An arginine on a helix of the bacterial PemK-like protein marks one edge of the site considered here, which continues across several strands to a loop bearing a tyrosine and a lysine. The binder is a nanobody, and its mutants form a ranked series in which each is compared with the incumbent, the best design up to that point. All structures and binding effects described here are computed, and none has been measured.

Target sequence: MTPGSVFFDTNFSFHDGESGEKLFVVLGWDSGVAIVAKTTSRQHGRGTTFGCQPNDRLHNFYLPQHSCYFKKCTWVCLNEFYELNANEVLQKRFSGIISPVCNLTSDILKKLQLCALESLDISGRHENIIESSLV

Starting nanobody: EVQLVESGGGVVQPGGSLRLSCAASGFAFSMLNLYWYRQAAGIERELIASIDNDGIKGYVDSVKGRFTISRDNSENTMYLQMNSLRAEDTGLYYCATNEYDVDSMKKVWGQGTLVTVSS

Backbone model:
């Protein structure tokens, strides 16, 4: 699992305490910790200019249809970040909870990482982890 | 939409070998995670082998050492080499893949190919 990896989790625990299926993007990796962001296909006022959405309060990053495995217009939600550790990822991979889907190109990943670093919702810890794995 | 077509099934004696193929179309094959299932009469389909889009393979204990899964991305085809076949390997063999969306997964099945192991 490296920055730019796109994976599907069949039983992810969200911050609100709900669990569910979701497609994620790895934003950064440092010392056995991954920073990931969830995706959405619901537009709800989100812009469709490729990349970081400059006037979006939720700080979304637009990925065009077919830019990886994305069959629909897809936004990476950069207002909410999650940590996964190496052991958790390995256990979920072995049990089939986590499935690899695709990898973003280095050009897209760089733009995504820089957009994440501009988020008003990123912590200093998450910022450091993403910065340490900038492409 | 992904479509999968199995082939290579047939009648073989115990101890024999068969090679199954699964041809995929309608999506970028190299991105697919691929699976072989089998279904004996009166039983639910069971996963027997997997190969993910990184080429990492998995097998259930009942086929380890006898079956080999592989993929050829240039031919958009997955294979199952079945050696040392036993009567209990008789069944309908399906290939499958997962189609992912941002918050859901759907399994896509082929039509199946029949393998009969009998003397």
């Amino acid at each position: 699992m490296t920055p730019g990896s796109v994976f599907f989790d069949t039983n992810f625990s969200f911050h609100d305490g709900e669990s569910g299926e979701k497609l994620f993007v790895v934003l950064g990796w440092d010392s056995g910790v991954a920073i990931v962001a969830k995706t959405t296909s619901r537009q709800h006022g989100r812009g469709t200019t490729f990349g970081c959405q400059p006037n979006d309060r939720l700080h979304n990053f637009y990925l065009p249809q077919h830019s990886c495995y994305f069959k629909k217009c897809t936004w990476v939600c950069l207002n909410e970040f999650y940590e996964l550790n190496a052991n958790e990822v390995l256990q979920k991979r072995f049990s089939g909870i986590i499935s690899p889907v695709c990898n973003l190109t280095s050009d897209i990943l760089k733009k995504l990482q820089l957009c994440a670093l501009e988020s008003l919702d990123i912590s200093g810890r998450h910022e450091n982890i993403i910065e340490s794995s900038l492409v | 939409e992904v479509q999968l077509v199995e082939s290579g099934g047939g009648v073989v004696q115990p101890g024999g070998s068969l090679r199954l193929s699964c041809a995929a179309s309608g999506f970028a094959f190299s991105m697919l995670n691929l699976y072989w299932y089998r279904q004996a009469a009166g039983i639910e389909r069971e996963l027997i082998a997997s190969i993910d889009n990184d080429g990492i393979k998995g097998y259930v204990d009942s086929v380890k050492g006898r079956f080999t899964i592989s993929r050829d991305n240039s031919e958009n085809t997955m294979y199952l080499q079945m050696n040392s076949l036993r009567a209990e390997d008789t069944g309908l063999y399906y290939c499958a893949t997962n189609e992912y969306d941002v918050d859901s997964m759907k399994k896509v099945w082929g039509q199946g190919t029949l393998v009969t192991v009998s003397s």

Residues are numbered sequentially along each chain, not by an antibody scheme.

## E99D

Glu99 in the binder's CDR3 forms a salt bridge with target Lys71, and E99D shortens it by one methylene. The computed effect on binding is negative. The mutant cannot be placed on the target with confidence. Since the charge is unchanged, the reach of the side chain probably matters.

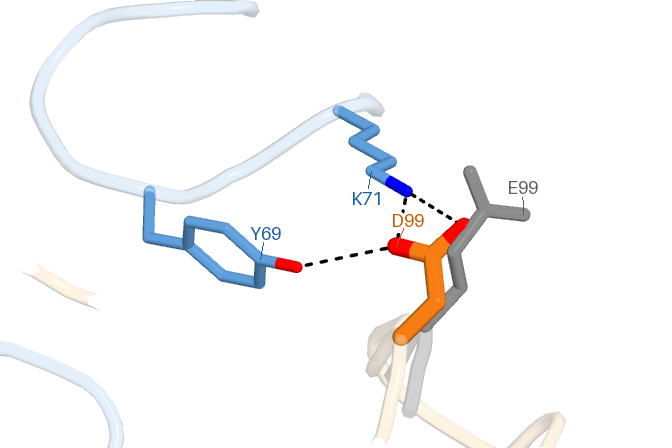
E99D beside target Tyr69 and Lys71, with the old side chain in gray, the new one in orange and target residues in blue. Only one of the repeated predictions is pictured each time, with dashes for its possible hydrogen bonds; only those that persist from model to model count as bonds in the text.

## V102Y

V102Y enlarges a CDR3 valine that rests against target Thr39, Thr40 and Ser41 and shares a backbone-to-backbone hydrogen bond with target Leu23. Predicted binding falls below the incumbent's. No reliable pose emerges, but the site may be shaped for a compact, β-branched residue that keeps the two backbones close.

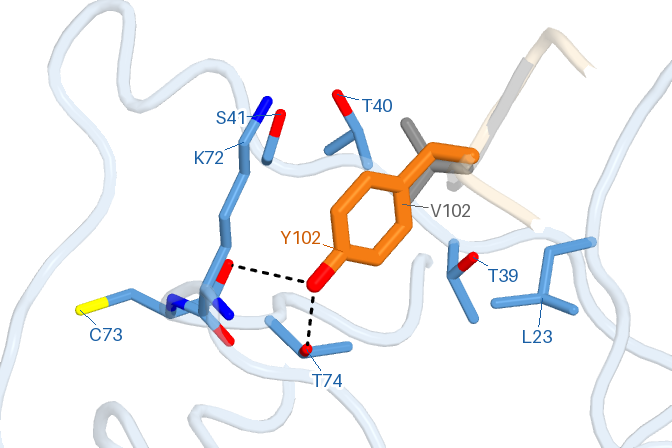
V102Y among target residues including Leu23, Thr39, Thr40 and Ser41.

## D103V

D103V removes the charge from CDR3 Asp103, which only grazes target Phe8, Glu21 and Lys22. The mutant is predicted to associate less readily than the incumbent. Its contacts are uncertain, and the aspartate's light ones do not explain the loss; a role in shaping the loop is possible.

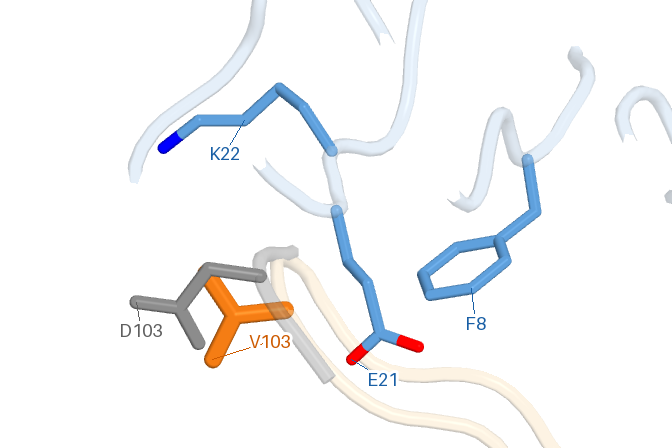
D103V near target Phe8, Glu21 and Lys22.

## N98G

Asn98, at the start of CDR3, makes marginal contact with target Tyr69, and N98G deletes its side chain. In the model, the nanobody ends up binding worse. The complex is poorly defined, though glycine could plausibly loosen the base of the loop.

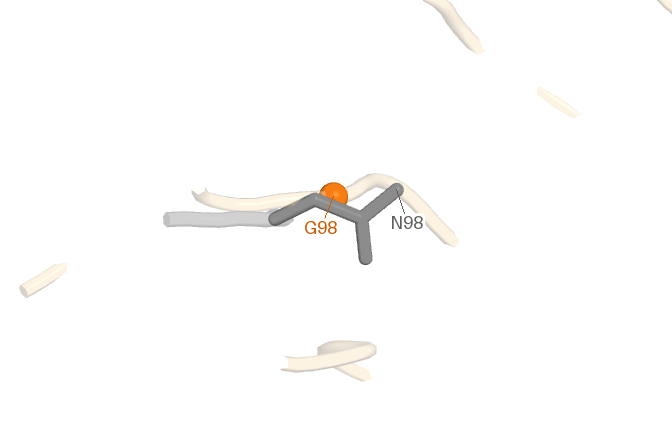
N98G, with no target residue close enough to be drawn.

## N98D

N98D keeps the shape of the same asparagine beside target Tyr69 but turns its amide into a carboxylate. Predicted recognition of the target is poorer, again without a dependable pose. With both glycine and aspartate disfavored, the neutral amide may help organize CDR3 from within.

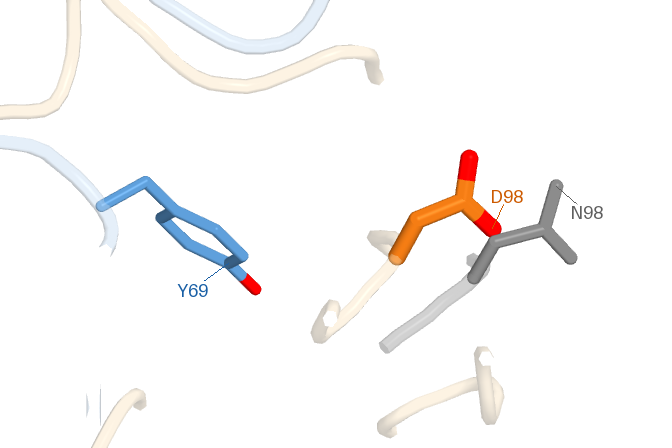
N98D next to target Tyr69.

## V102N

V102N puts a polar residue of similar size in place of the CDR3 valine that meets target Leu23 and Thr39 to Ser41. This mutant is expected to bind worse than the incumbent. Its placement is unresolved, but taken with V102Y, the result suggests that the position needs a side chain both compact and nonpolar.

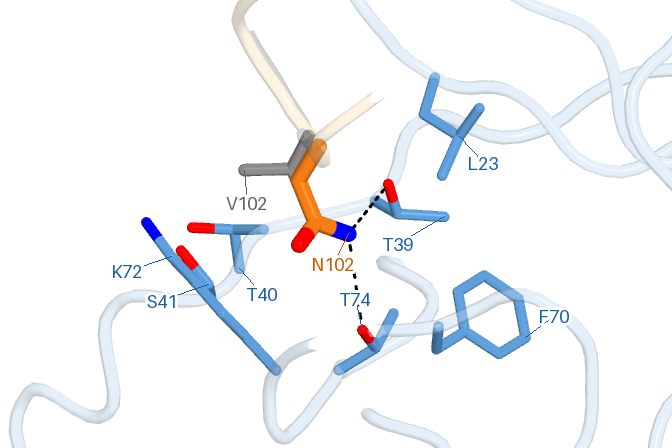
V102N among target residues including Leu23, Thr39, Thr40 and Ser41.

## S104F

Ser104 in CDR3 brushes target Phe8 and Glu21, and S104F replaces it with a large aromatic residue. The computed effect on binding is flat, so the starting design remains the incumbent. Phenylalanine touches the same residues just as lightly, apparently finding room but no surface to bury itself against.

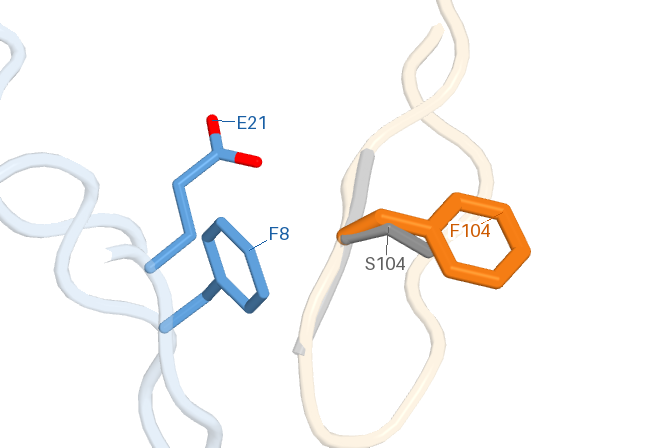
S104F near target Phe8 and Glu21.

## N33S

N33S shortens CDR1 Asn33, which hydrogen-bonds to the backbone of target Pro100 in a strand. Modelled binding moves downward, and the mutant has no well-defined pose. Serine can also form hydrogen bonds, but it may be too short to reach this backbone.

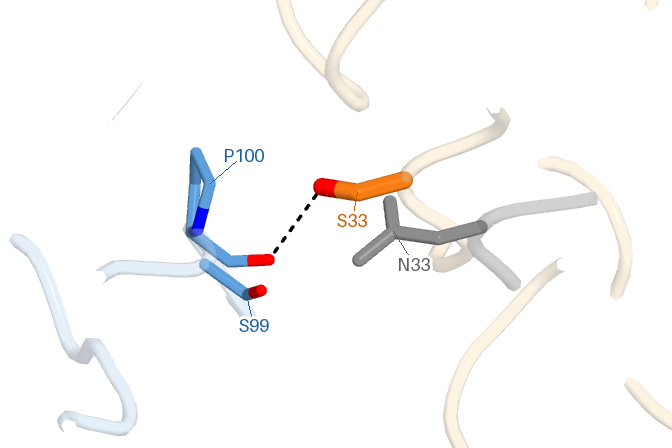
N33S beside target Ser99 and Pro100.

## K57I

K57I exchanges a charged CDR2 residue, which has no persistent contact with the target, for a branched hydrophobic one. The mutant is predicted to associate more readily and becomes the incumbent. Ile57 makes no lasting contact either, so the interface does not explain the gain. An indirect effect on CDR2 conformation or charge is conceivable.

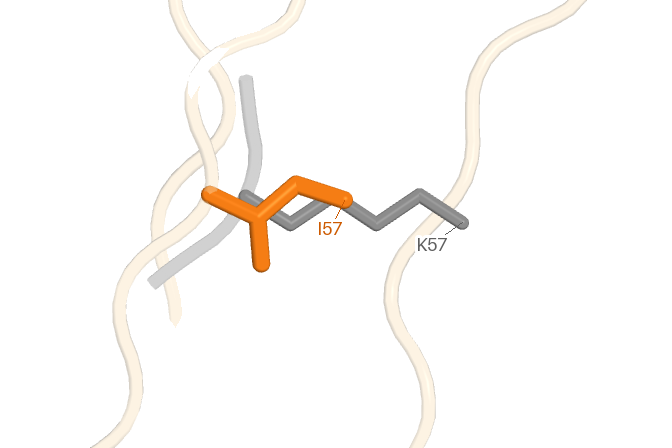
K57I, with no target residue near enough to be shown.

## D54Y

Asp54 in CDR2 joins binder Asp52 in forming salt bridges with Arg93, the arginine on the target helix. With D54Y, the nanobody is modelled as binding worse than the K57I incumbent. The new contacts cannot be assigned, but loss of a charge pair is the likely cost.

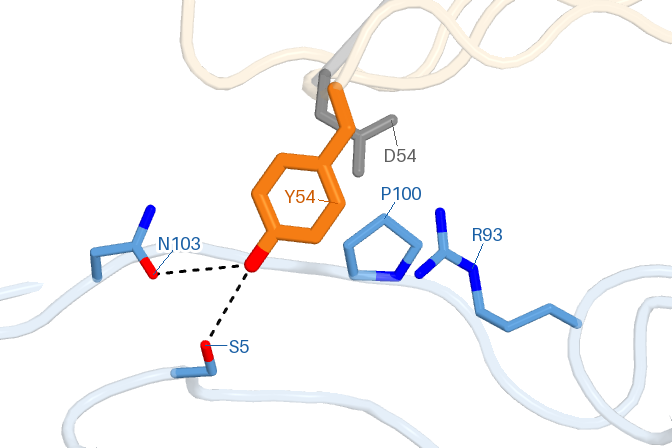
D54Y with target Ser5, Arg93, Pro100 and Asn103.

## Y100R

Y100R replaces a CDR3 tyrosine that lies against target Phe8, Tyr69, Ser99 and Val101 and hydrogen-bonds through its backbone to Tyr69. Predicted recognition is far poorer, and no credible arrangement of the complex results. A flexible, charged side chain presumably suits this largely nonpolar patch much less than a ring does.

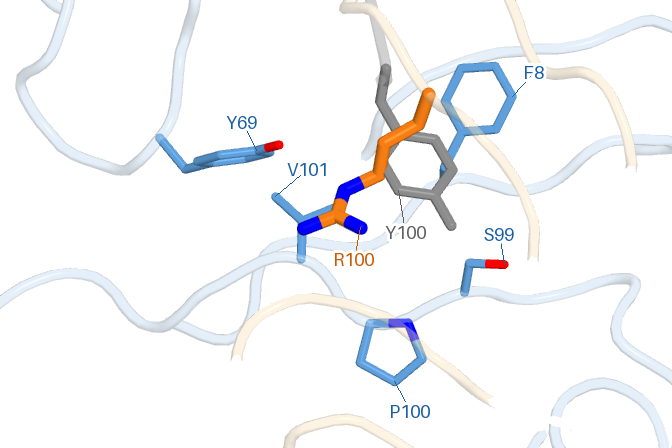
Y100R amid target Phe8, Tyr69, Ser99, Pro100 and Val101.

## D103Y

In the incumbent, binder Asp103 skims target Phe8, Glu21, Lys22 and Arg42, and D103Y puts a bulky ring there. The mutant is expected to bind far worse. Its geometry is uncertain, leaving the cause open. Valine and tyrosine both remove a small acidic group, which may support the loop or complement the nearby basic residues of the target.

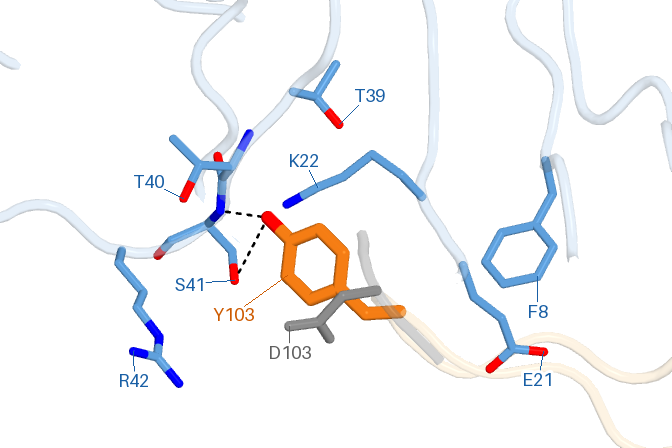
D103Y near target residues including Phe8, Glu21, Lys22 and Arg42.

## D101Y

Asp101 in CDR3 lies against target Lys72 and forms a salt bridge with it, and D101Y trades the acid for an aromatic ring. The computed effect on binding is strongly positive, and the substitution joins K57I in the incumbent.

Tyr101 rests on target Lys71 instead. In CDR1, Met31 gains packing against target Tyr69 and Asn33 against target Pro100, while Phe27 loses its contact with Lys71. The ring probably covers the lysine's aliphatic stem and helps the nanobody settle into a closer fit, outweighing the lost salt bridge.

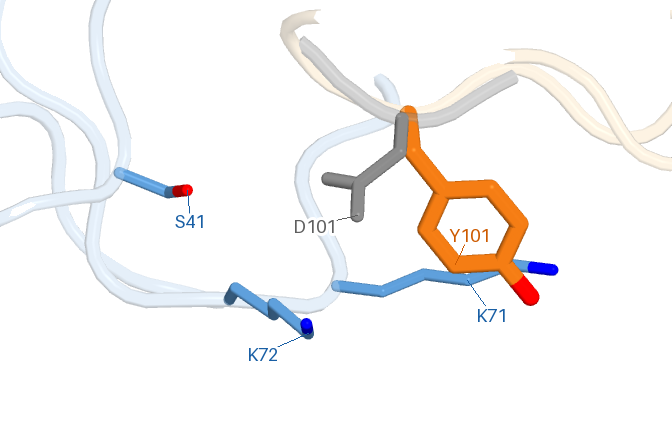
D101Y beside target Ser41, Lys71 and Lys72.

## D54Y in the Tyr101 background

D54Y is now applied to the updated incumbent, where binder Asp54 still pairs with target Arg93. Predicted binding declines. This time the tyrosine can be placed, lying against target Pro100 and hydrogen-bonding to target Asn103. These contacts apparently do not repay the loss of the salt bridge, consistent with the preference for aspartate in both backgrounds.

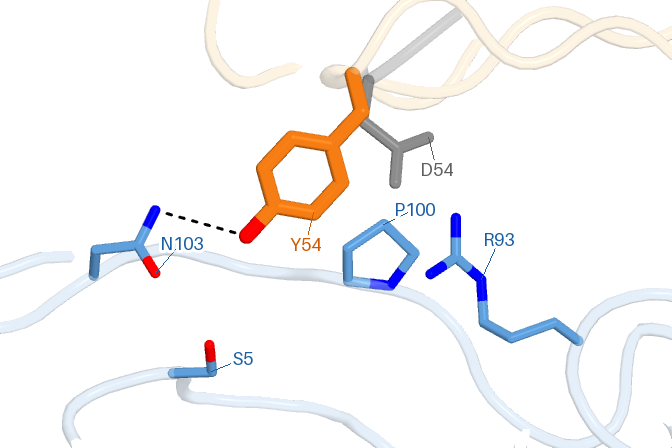
D54Y near target Ser5, Arg93, Pro100 and Asn103.

## Y100N

Binder Tyr100 retains its contacts with target Phe8, Tyr69, Ser99 and Val101 and now also hydrogen-bonds to Ser99. Y100N, which reduces it to a small amide, gives a mutant predicted to associate far less readily. No trustworthy pose is obtained. The large losses with arginine and asparagine suggest that polar groups cannot stand in for the ring's packing.

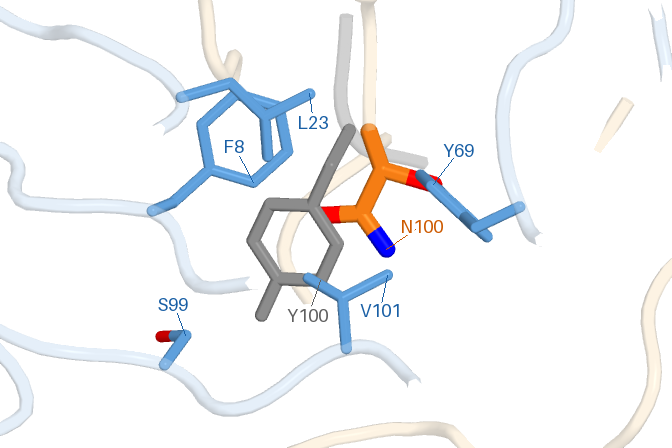
Y100N amid target Phe8, Leu23, Tyr69, Ser99 and Val101.

## N33L

N33L places a nonpolar side chain where binder Asn33 both touches target Pro100 and hydrogen-bonds to its backbone. In the model, the nanobody ends up binding far worse.

Leu33 makes only glancing contact with target Ser99, and its neighbors rearrange. Binder Met31 moves from target Tyr69 to Val101, binder Asp52 loses its packing against target Pro100, and binder Asn53 switches its hydrogen bond from the target's Val101 backbone to Arg93. Together with N33S, this suggests that an amide of the proper length aligns CDR1 and CDR2 with the strand.

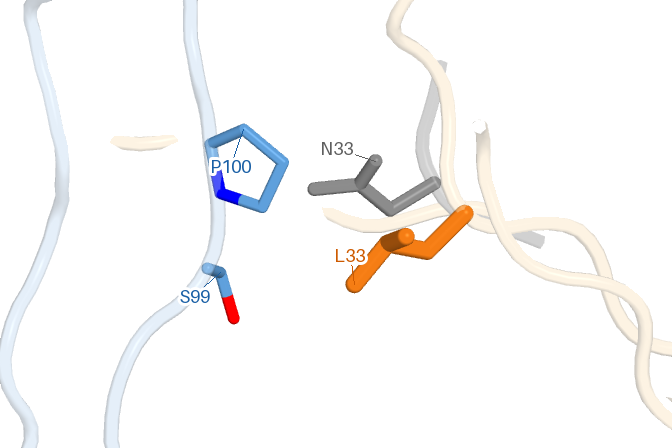
N33L beside target Ser99 and Pro100.

## Y35F

Y35F removes the hydroxyl from CDR1 Tyr35, which just reaches target Ser99. Predicted recognition is essentially unchanged, and the substitution is not carried forward. Phe35 has no consistent target contact, while binder Glu99 adds packing against target Lys71. The hydroxyl appears to contribute little.

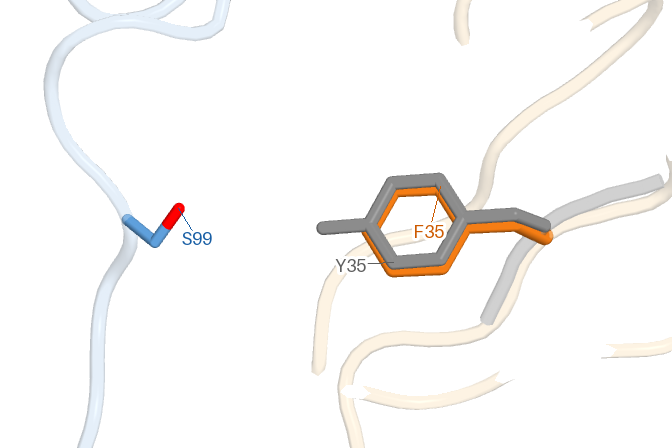
Y35F near target Ser99.

## I56F

Ile56 in CDR2 sits at the limit of contact with target Arg93 and Phe94, and I56F extends it to an aromatic ring. The mutant is expected to bind better and becomes the incumbent. Phe56 packs against both helix residues, probably because its longer, flatter side chain closes a gap and suits both the arginine and the neighboring ring.

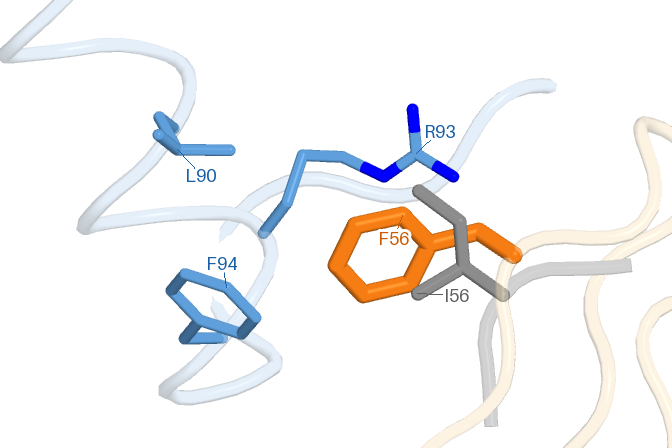
I56F beside target Leu90, Arg93 and Phe94.

## The resulting design

The best design of the series carries I56F, K57I and D101Y. It is predicted to bind far better than the starting nanobody, although its modelled interface is only moderately confident.

Final nanobody: EVQLVESGGGVVQPGGSLRLSCAASGFAFSMLNLYWYRQAAGIERELIASIDNDGFIGYVDSVKGRFTISRDNSENTMYLQMNSLRAEDTGLYYCATNEYYVDSMKKVWGQGTLVTVSS

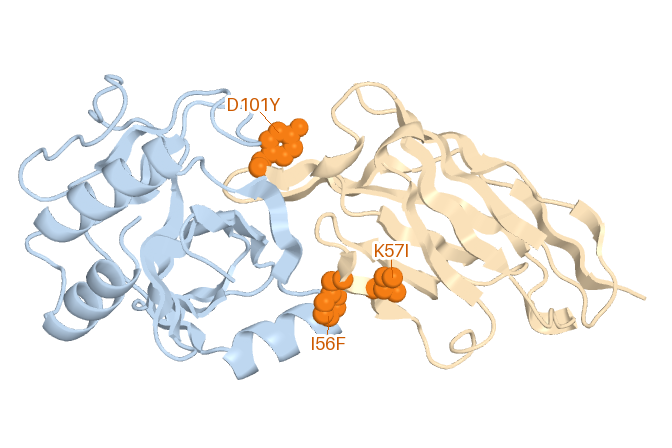
The final complex, with the target in pale blue, the binder in pale orange and the side chains that differ from the start as orange spheres.

## What the target wants from a binder

In CDR3, the predictions favor an aromatic core, with Tyr100 on the patch formed by target Phe8, Tyr69, Ser99 and Val101, and Tyr101 against target Lys71. They also favor the full reach of Glu99 toward that lysine, and a compact, nonpolar Val102 where the backbone pairs with target Leu23.

In CDR1 and CDR2, they favor the amide of Asn33 at the backbone of target Pro100, and a mix of charge and packing at the helix: Asp54, accompanied by Asp52, pairs with target Arg93, while Phe56 covers target Arg93 and Phe94. Binder Ile57, Asn98 and Asp103 are preferred over the alternatives tried despite little or no direct contact, and binder positions 35 and 104 accept phenylalanine without benefit.

The changes to avoid, according to the predictions, are replacing the binder's ring at 100 with a polar or charged group, shortening the acid at 99, adding bulk or polarity at 102, and giving up the amides at 33 and 98 or the acids at 54 and 103. Among the positions tried, added aromatic rings are favored only at 56 and 101, where each lies against a long basic side chain of the target that still has an acidic partner on the binder.